The target is a rhodanese-related sulfurtransferase from Alphaproteobacteria, or possibly one domain of it. Its site combines several strands, a helical stretch and the neighbouring loops, and the binder is a nanobody.

Target sequence: MDNNDLDWLANWYVRECNNDWEHSYGIKIDTLDNPGWTIEIDLRETSLEGRPFEAKHGEPARDLDEWRELGSWWAAKADGVRFKAACGPTDLSSVIGVFRQWVESQKT

Starting nanobody: QLQLVESGGGLVQAGGSMRLSCAASGSISKSFMGWHRQAPGKQRELVAAIVFEVTLYDDSVKGRFTISRDNTKNTVYLQMNSLKVEDTAVYYCARNFLGSRRYDYWGQGTQVTVSS

Co-folded model of the target and the binder:
């Protein structure tokens, strides 16, 4: 049974709750003027704290100018304490999927 | 009406560094802000962008250019290191609307000239 990325994120959130992280840190989703979305996930006290993530962005386009013209875009990075991503108005599931893929790649 | 004013351009020798500034007349904290450049006889191209806390670079400048933003001063910066003659261009600051260039806001540009 395939869960969509939002349901997966909700389940990940439940798994990482420890009676402190969800009170002090947690997940923030907000909007951009251009238009689009941001997602910020505090990693401190989660299973991902300190885990490496290579900064990356979506790739249907060969250069940055063409990429922004398509209206569908995303970029993501992490610094060991926060995962941060931004995306176009229809790309929120894509950035959640990037986070999901990273989390699942860290399992043994 | 949002206004963008670039400064910091000029003449520099190859291998040198230069920092451009873009002062905005209003808040840019939730905006996709870009530095574009236009070399003689070429189309204007986006070379660096900042949105939220995420930065994006064209491959031709990656590792040499750094975009940053100070939201308290409504200012975007472009630090350009290891400059090459091919970086010679008019550099424009923009607030970019994604999916349609019609709604982009542009500064007047600042000339950067890199001599060998």
């Amino acid at each position: 049974m395939d869960n969509n990325d939002l349901d997966w994120l909700a389940n990940w959130y439940v798994r990482e709750c420890n009676n402190d992280w969800e009170h002090s840190y947690g997940i923030k989703i907000d909007t951009l003027d251009n238009p689009g979305w941001t997602i910020e996930i505090d990693l401190r006290e989660t299973s991902l704290e300190g885990r490496p993530f290579e900064a990356k962005h979506g790739e249907p386009a060969r250069d940055l100018d063409e990429w922004r013209e398509l209206g569908s875009w995303w970029a993501a990075k992490a610094d060991g304490v926060r995962f941060k991503a931004a995306c176009g108005p229809t790309d929120l599931s894509s950035v959640i999927g990037v986070f999901r893929q990273w989390v699942e790649s860290q399992k043994t | 009406q949002l206004q963008l004013v670039e400064s910091g351009g000029g003449l520099v020798q190859a291998g040198g560094s230069m920092r451009l500034s873009c002062a905005a007349s209003g808040s840019i904290s939730k905006s996709f802000m870009g530095w574009h450049r236009q070399a003689p006889g070429k189309q204007r191209e986006l070379v660096a962008a900042i949105v939220f806390e995420v930065t994006l670079y064209d491959d031709s400048v990656k590792g040499r250019f750094t975009i940053s933003r100070d939201n308290t001063k409504n200012t975007v910066y472009l630090q350009m290191n290891s400059l090459k003659v091919e970086d010679t261009a008019v550099y424009y600051c923009a607030r970019n609307f994604l999916g349609s260039r019609r709604y982009d806001y542009w500064g007047q540009g600042t000339q950067v000239t890199v001599s060998s």

Residues are numbered sequentially along each chain, not by an antibody scheme. However plausible they look, all structures and binding effects here are computed, not measured.

Q: Binder Val54, in CDR2, rests against target Ala75. Is Val54→Ile predicted to harm or help the complex?

A: To help. Isoleucine keeps that contact and also reaches target Lys77 and Ala85, so its extra carbon probably fills space over the strands. The change is carried forward.

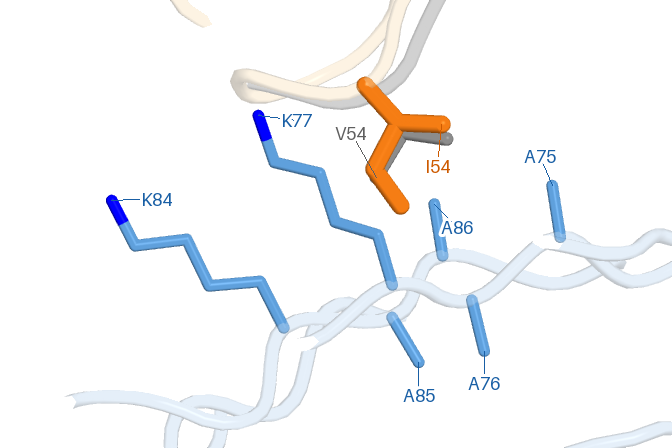
Val54→Ile near target Ala75, Lys77 and Ala85, with the old side chain gray, the new one orange and target residues blue. Here and below, any dashes link polar atoms that lie close in one sampled model; the discussion ignores those that don't recur across predictions.

Q: Binder Gly99, in CDR3, shares a backbone hydrogen bond with target Arg68. Is predicted binding lower or higher after Gly99→His?

A: Neither; essentially the same. Histidine loses that bond and only grazes target Asn34, Pro35 and Arg68. New contacts elsewhere, with target Leu64 and Asp33, may compensate. The change is not kept.

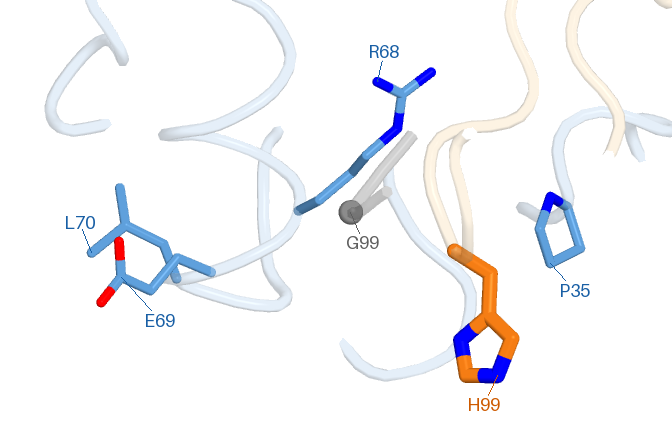
Gly99→His beside target Pro35, Arg68 and Glu69.

Q: Binder Phe32, in CDR1, lies against target Asn34 and Trp67, and its backbone hydrogen-bonds to that asparagine. What is the computed verdict on Phe32→Pro?

A: Strongly detrimental. The variant cannot be placed reliably on the target, so its contacts are unknown. Proline has neither an aromatic ring nor a backbone NH, and either loss could matter.

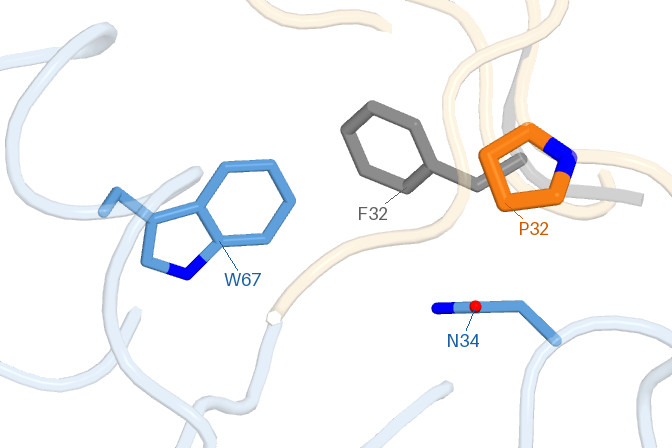
Phe32→Pro with target Asn34 and Trp67.

Q: Binder Glu53, in CDR2, forms a salt bridge with target Lys84 and a backbone hydrogen bond to target Lys77. Does the Glu53→Arg variant lose predicted affinity?

A: Yes, it does. Arginine keeps the backbone bond and pairs with target Glu40, but puts a positive charge beside target Lys84. That repulsion probably outweighs the new salt bridge.

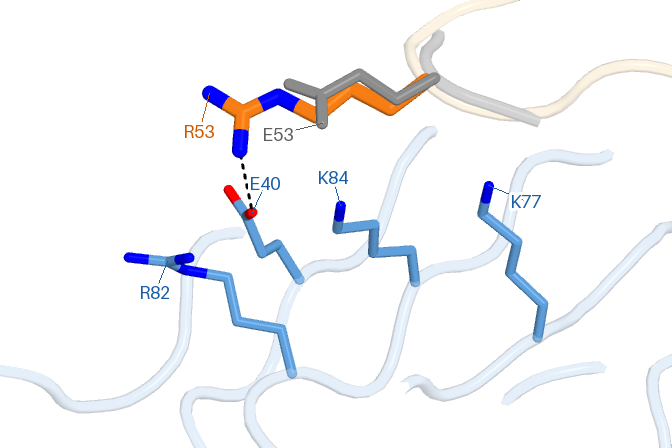
Glu53→Arg among target Glu40, Lys77 and Lys84.

Q: Binder Asp58, in CDR2, only brushes target Asp63 and Leu64. After Asp58→Glu, is the nanobody expected to bind worse than the best design so far?

A: No, about the same. The longer side chain meets target Asp63 and hydrogen-bonds to the backbone of target Leu64, but these contacts bring no evident benefit. Aspartate stays.

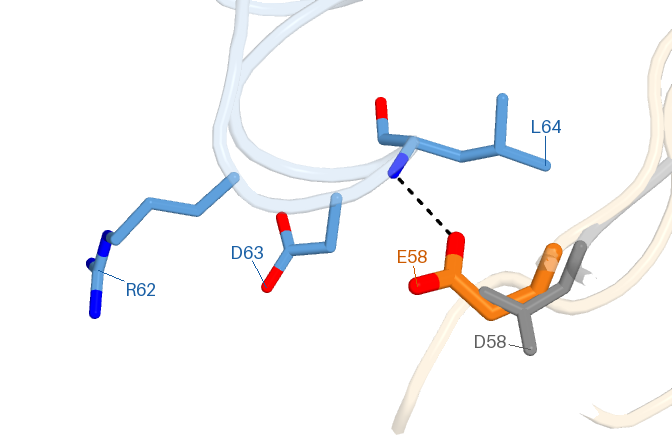
Asp58→Glu beside target Arg62, Asp63 and Leu64.

Q: Binder Lys30, in CDR1, forms a salt bridge with target Asp30 and a backbone bond with target Asp33. Binder Phe97, in CDR3, leans on target Pro35. Is it true that Lys30→Ile with Phe97→Gln would impair modelled recognition?

A: True. Those interactions disappear, and both new residues merely skim the target. The losses probably explain the decline, but neither change can be blamed alone.

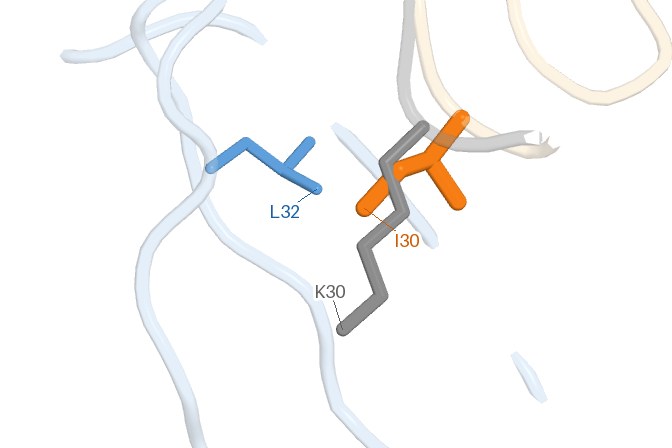
Lys30→Ile near target Leu32, with the old binder laid onto the new pose.

Q: Binder Arg101, in CDR3, forms salt bridges with target Asp65 and Glu69 but sits close to the positive target Arg68. Is Arg101→Gly harmful or helpful to the modelled complex?

A: Neither; roughly neutral. Glycine has only a faint contact with target Arg68. Relief from repulsion may offset the lost bridges, or these may contribute little in the first place. Arginine stays.

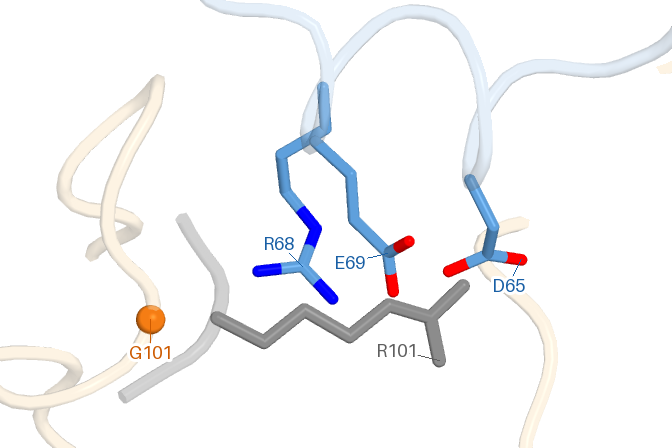
Arg101→Gly with target Asp65, Arg68 and Glu69.

Q: Binder Gly99 has its backbone bond with target Arg68, while binder Ser100 makes no lasting contact. Is predicted binding lower or higher after Gly99→His and Ser100→Pro together?

A: Higher. Histidine now settles against target Pro35 and Pro89, and proline against target Arg68 and Glu69. Histidine alone is neutral, so proline may shape the loop to position it, or may help through its own contacts; it is not tested separately. Both changes are carried forward.

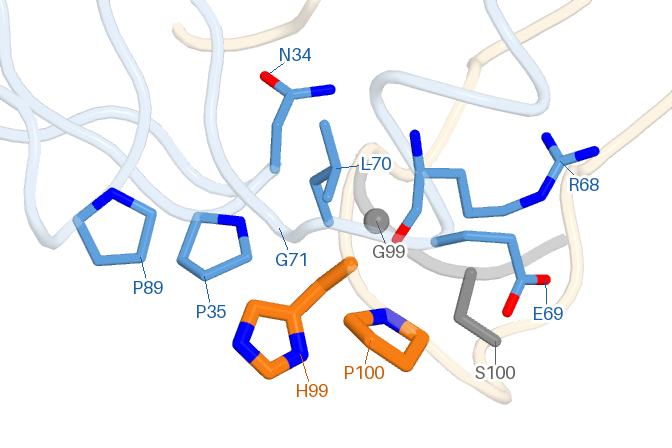
Gly99→His and Ser100→Pro near target Pro35, Arg68, Glu69 and Pro89.

Q: Binder Ile54 covers target Ala75, Lys77 and Ala85. What is the predicted verdict on Ile54→Gln?

A: Strongly detrimental. Glutamine still touches the strands and even hydrogen-bonds to the backbone of target Lys84, though some contacts elsewhere vanish. Since isoleucine also beats valine, this patch seems to favor nonpolar bulk, and a hydrogen bond may not repay the cost of stripping water from an amide.

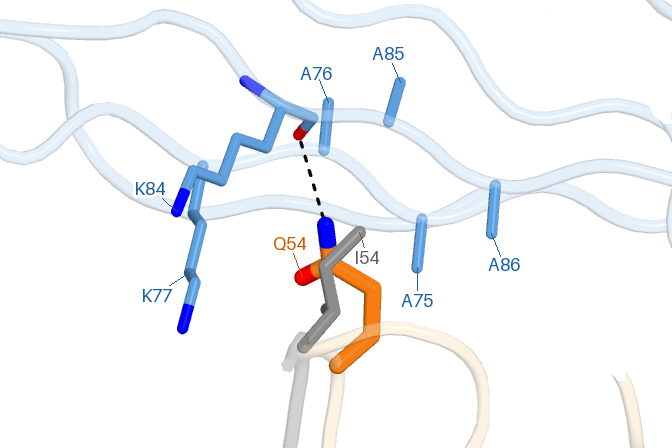
Ile54→Gln over target Ala75, Ala76, Lys77 and Lys84.

Q: Binder Asn96, in CDR3, touches target Leu64 and bonds through its backbone to target Asn34. Does the Asn96→Arg variant lose predicted affinity?

A: No, it is predicted to gain affinity. Arginine keeps the leucine contact and adds a salt bridge with target Asp65. Its length and charge probably suit this acidic stretch. The change is carried forward.

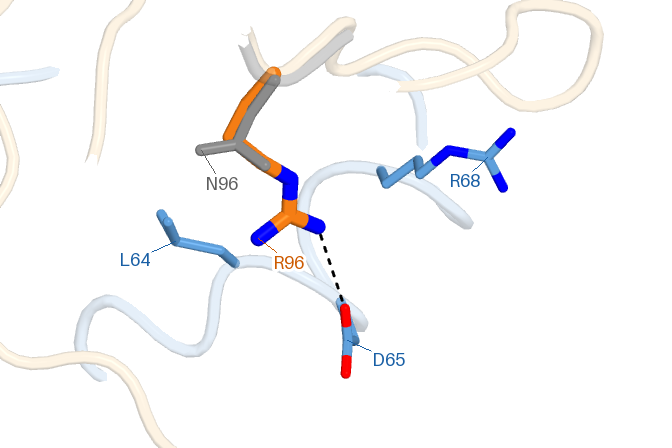
Asn96→Arg beside target Leu64, Asp65 and Arg68.

Q: Binder Arg102, in CDR3, hydrogen-bonds through its backbone to target Arg68. After Arg102→Tyr, is the nanobody expected to bind worse than the best design so far?

A: No, it is expected to bind better. Tyrosine keeps the bond and adds contact with target Pro35, while binder His36 gains a hydrogen bond to target Asp63. Aromatic rings sit well against proline, and removing a positive charge near target Arg68 may also help. The change is carried forward.

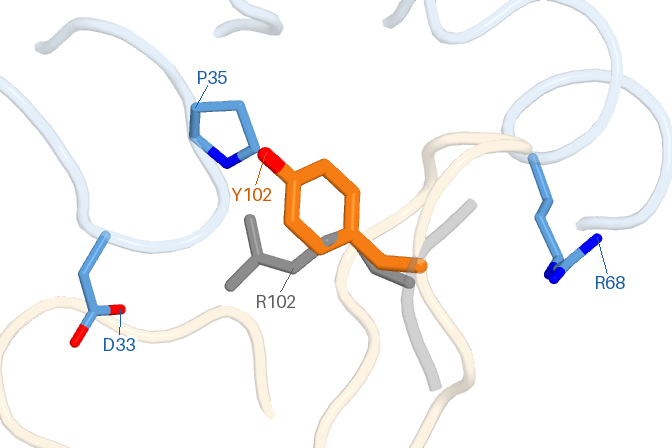
Arg102→Tyr with target Asp33, Pro35 and Arg68.

Q: Binder Glu53 still pairs with target Lys84 and bonds to target Lys77. Is it true that Glu53→Trp would impair modelled recognition?

A: True, and severely. Tryptophan lies against target Glu40 and Lys84 but makes neither polar interaction, and binder His36 loses its contacts. With arginine also unfavorable, the negative charge appears to matter here.

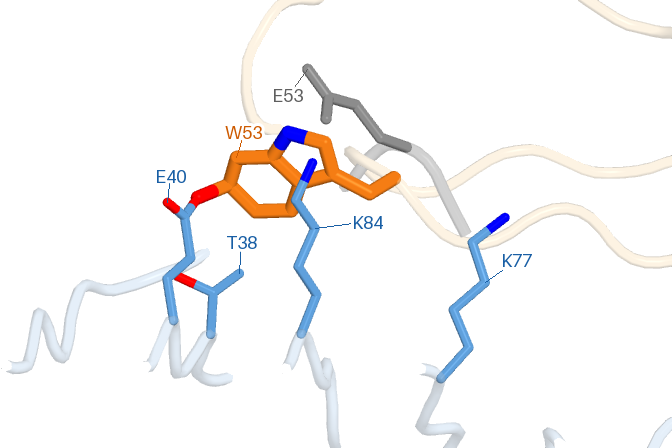
Glu53→Trp among target Glu40, Lys77 and Lys84.

Q: Binder Phe32 now nestles against target Leu64, Trp67 and Trp73, with its backbone bonded to target Asn34. In this setting, is Phe32→Pro predicted to harm or help the complex?

A: To harm it greatly. Proline touches only target Asn34, without the hydrogen bond. Losing the ring's contact with the hydrophobic cluster is a likely cause.

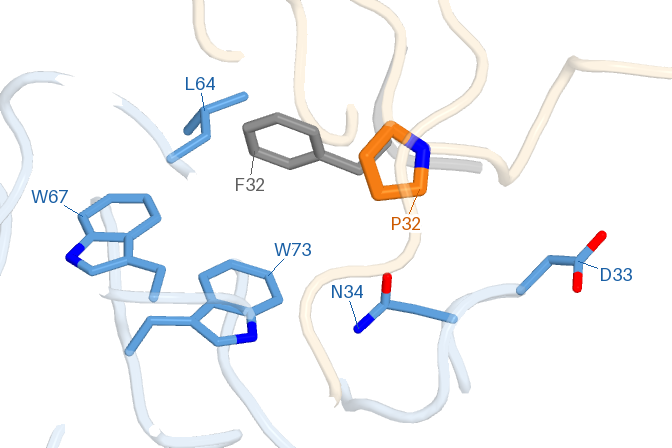
Phe32→Pro near target Asn34, Leu64, Trp67 and Trp73.

Q: Starting from those same contacts of binder Phe32, is computed binding lower or higher after Phe32→Val?

A: Much lower. Valine keeps the backbone bond to target Asn34 yet falls short of target Leu64, Trp67 and Trp73. This suggests that the bond and a small nonpolar side chain are not enough, and that the ring's reach matters.

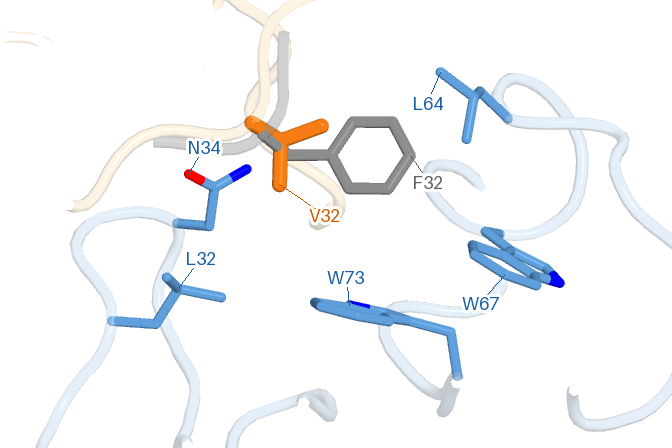
Phe32→Val near target Asn34, Leu64, Trp67 and Trp73.

Q: Binder Lys30 pairs with target Asp30 and lies against target Asp33, bonded backbone to backbone. What is the predicted verdict on Lys30→Asn?

A: Neutral. Asparagine gives up the salt bridge but keeps the backbone bond and touches target Leu32 and Asp33. The charge therefore looks dispensable, at least while that bond survives. Lysine stays.

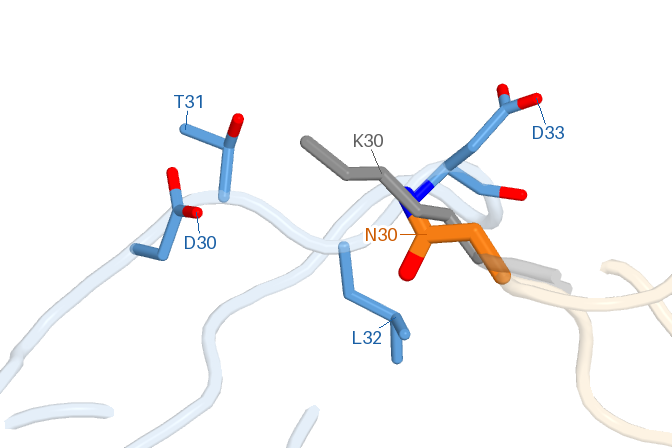
Lys30→Asn beside target Asp30, Leu32 and Asp33.

Q: Binder Phe52, in CDR2, lies across target Thr38, Glu40 and Lys84. Does the Phe52→Trp variant lose predicted affinity?

A: No, it is roughly preserved. Tryptophan covers the same residues, so the larger ring apparently finds little more to hold. Phenylalanine stays.

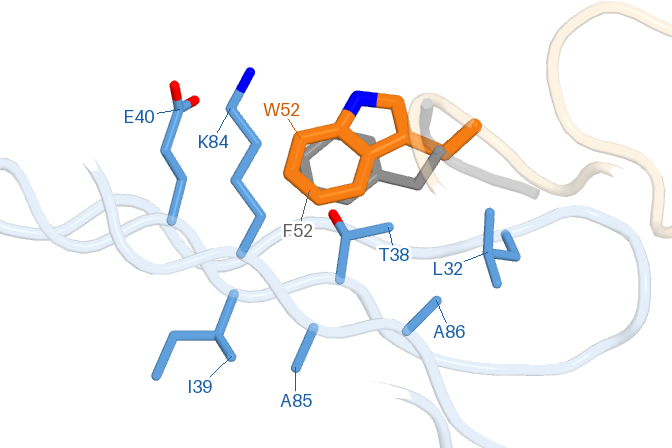
Phe52→Trp over target Thr38, Glu40 and Lys84.

Q: Binder Arg96 now hydrogen-bonds to the backbone of target Asp63, and through its own backbone to target Asn34. After Arg96→Leu, is the nanobody expected to bind worse than the best design so far?

A: Yes. Leucine keeps only the bond to target Asn34, and binder His36 loses its contacts. As arginine also beats asparagine, this position probably favors a long, positive hydrogen-bond donor.

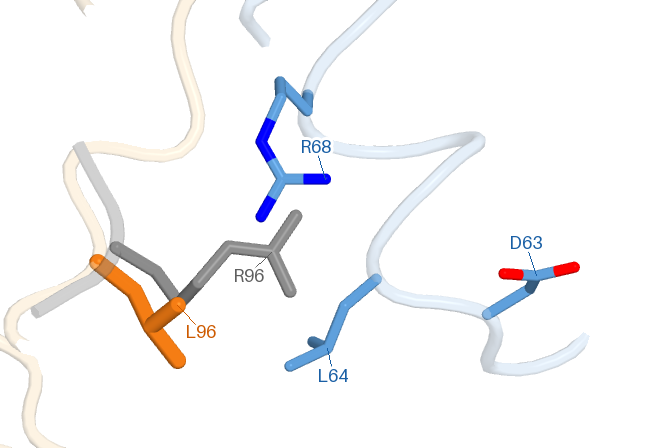
Arg96→Leu with target Asp63, Leu64 and Arg68.

Q: Binder His99 sits against target Gly71 and Pro89. Is it true that His99→Arg would impair modelled recognition?

A: True. Arginine trades those contacts for one with target Pro35, and binder Phe32 and His36 lose hydrogen bonds. In this loop, a compact ring may fit better than a long, charged chain.

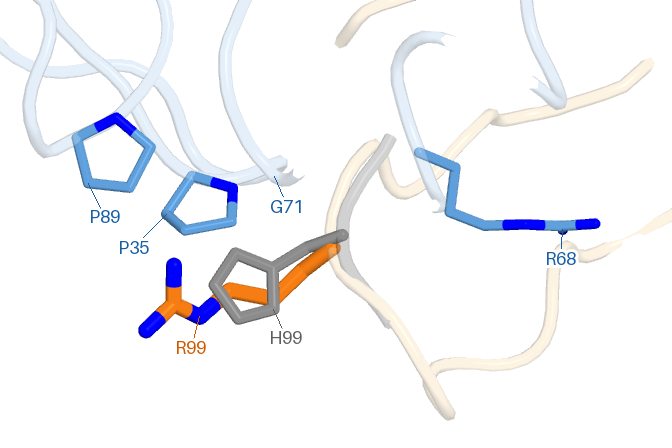
His99→Arg near target Pro35, Gly71 and Pro89.

The best design overall carries Val54→Ile, Asn96→Arg, Gly99→His, Ser100→Pro and Arg102→Tyr. It is predicted to bind far better than the starting nanobody, and its interface is modelled with confidence.

Final sequence: QLQLVESGGGLVQAGGSMRLSCAASGSISKSFMGWHRQAPGKQRELVAAIVFEITLYDDSVKGRFTISRDNTKNTVYLQMNSLKVEDTAVYYCARRFLHPRYYDYWGQGTQVTVSS

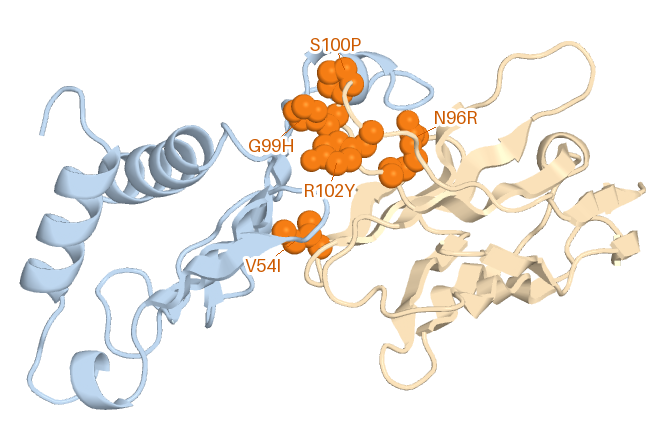
The whole final complex, with the target pale blue, the binder pale orange and side chains that differ from the start as orange spheres.

The predictions favor a binder that covers two nonpolar patches: a large ring at binder position 32 against target Leu64, Trp67 and Trp73, and isoleucine at binder position 54 over target Ala75 and Ala85. They also favor matched charges, with binder Glu53 facing target Lys84 and binder Arg96 reaching the acidic stretch around target Asp63 and Asp65. In CDR3, they prefer His99 together with Pro100, and Tyr102 against target Pro35. Backbone hydrogen bonds to the target's Asp33 and Asn34 accompany this packing.

Binder positions 30, 52, 58 and 101 look more tolerant, accepting asparagine, tryptophan, glutamate and glycine respectively. The binder changes to avoid, by these predictions, are proline or valine at 32, glutamine at 54, arginine or tryptophan at 53, leucine at 96, arginine at 99, and isoleucine at 30 combined with glutamine at 97. A new hydrogen bond or salt bridge is not enough by itself: the favored side chains also suit the charge and polarity around them.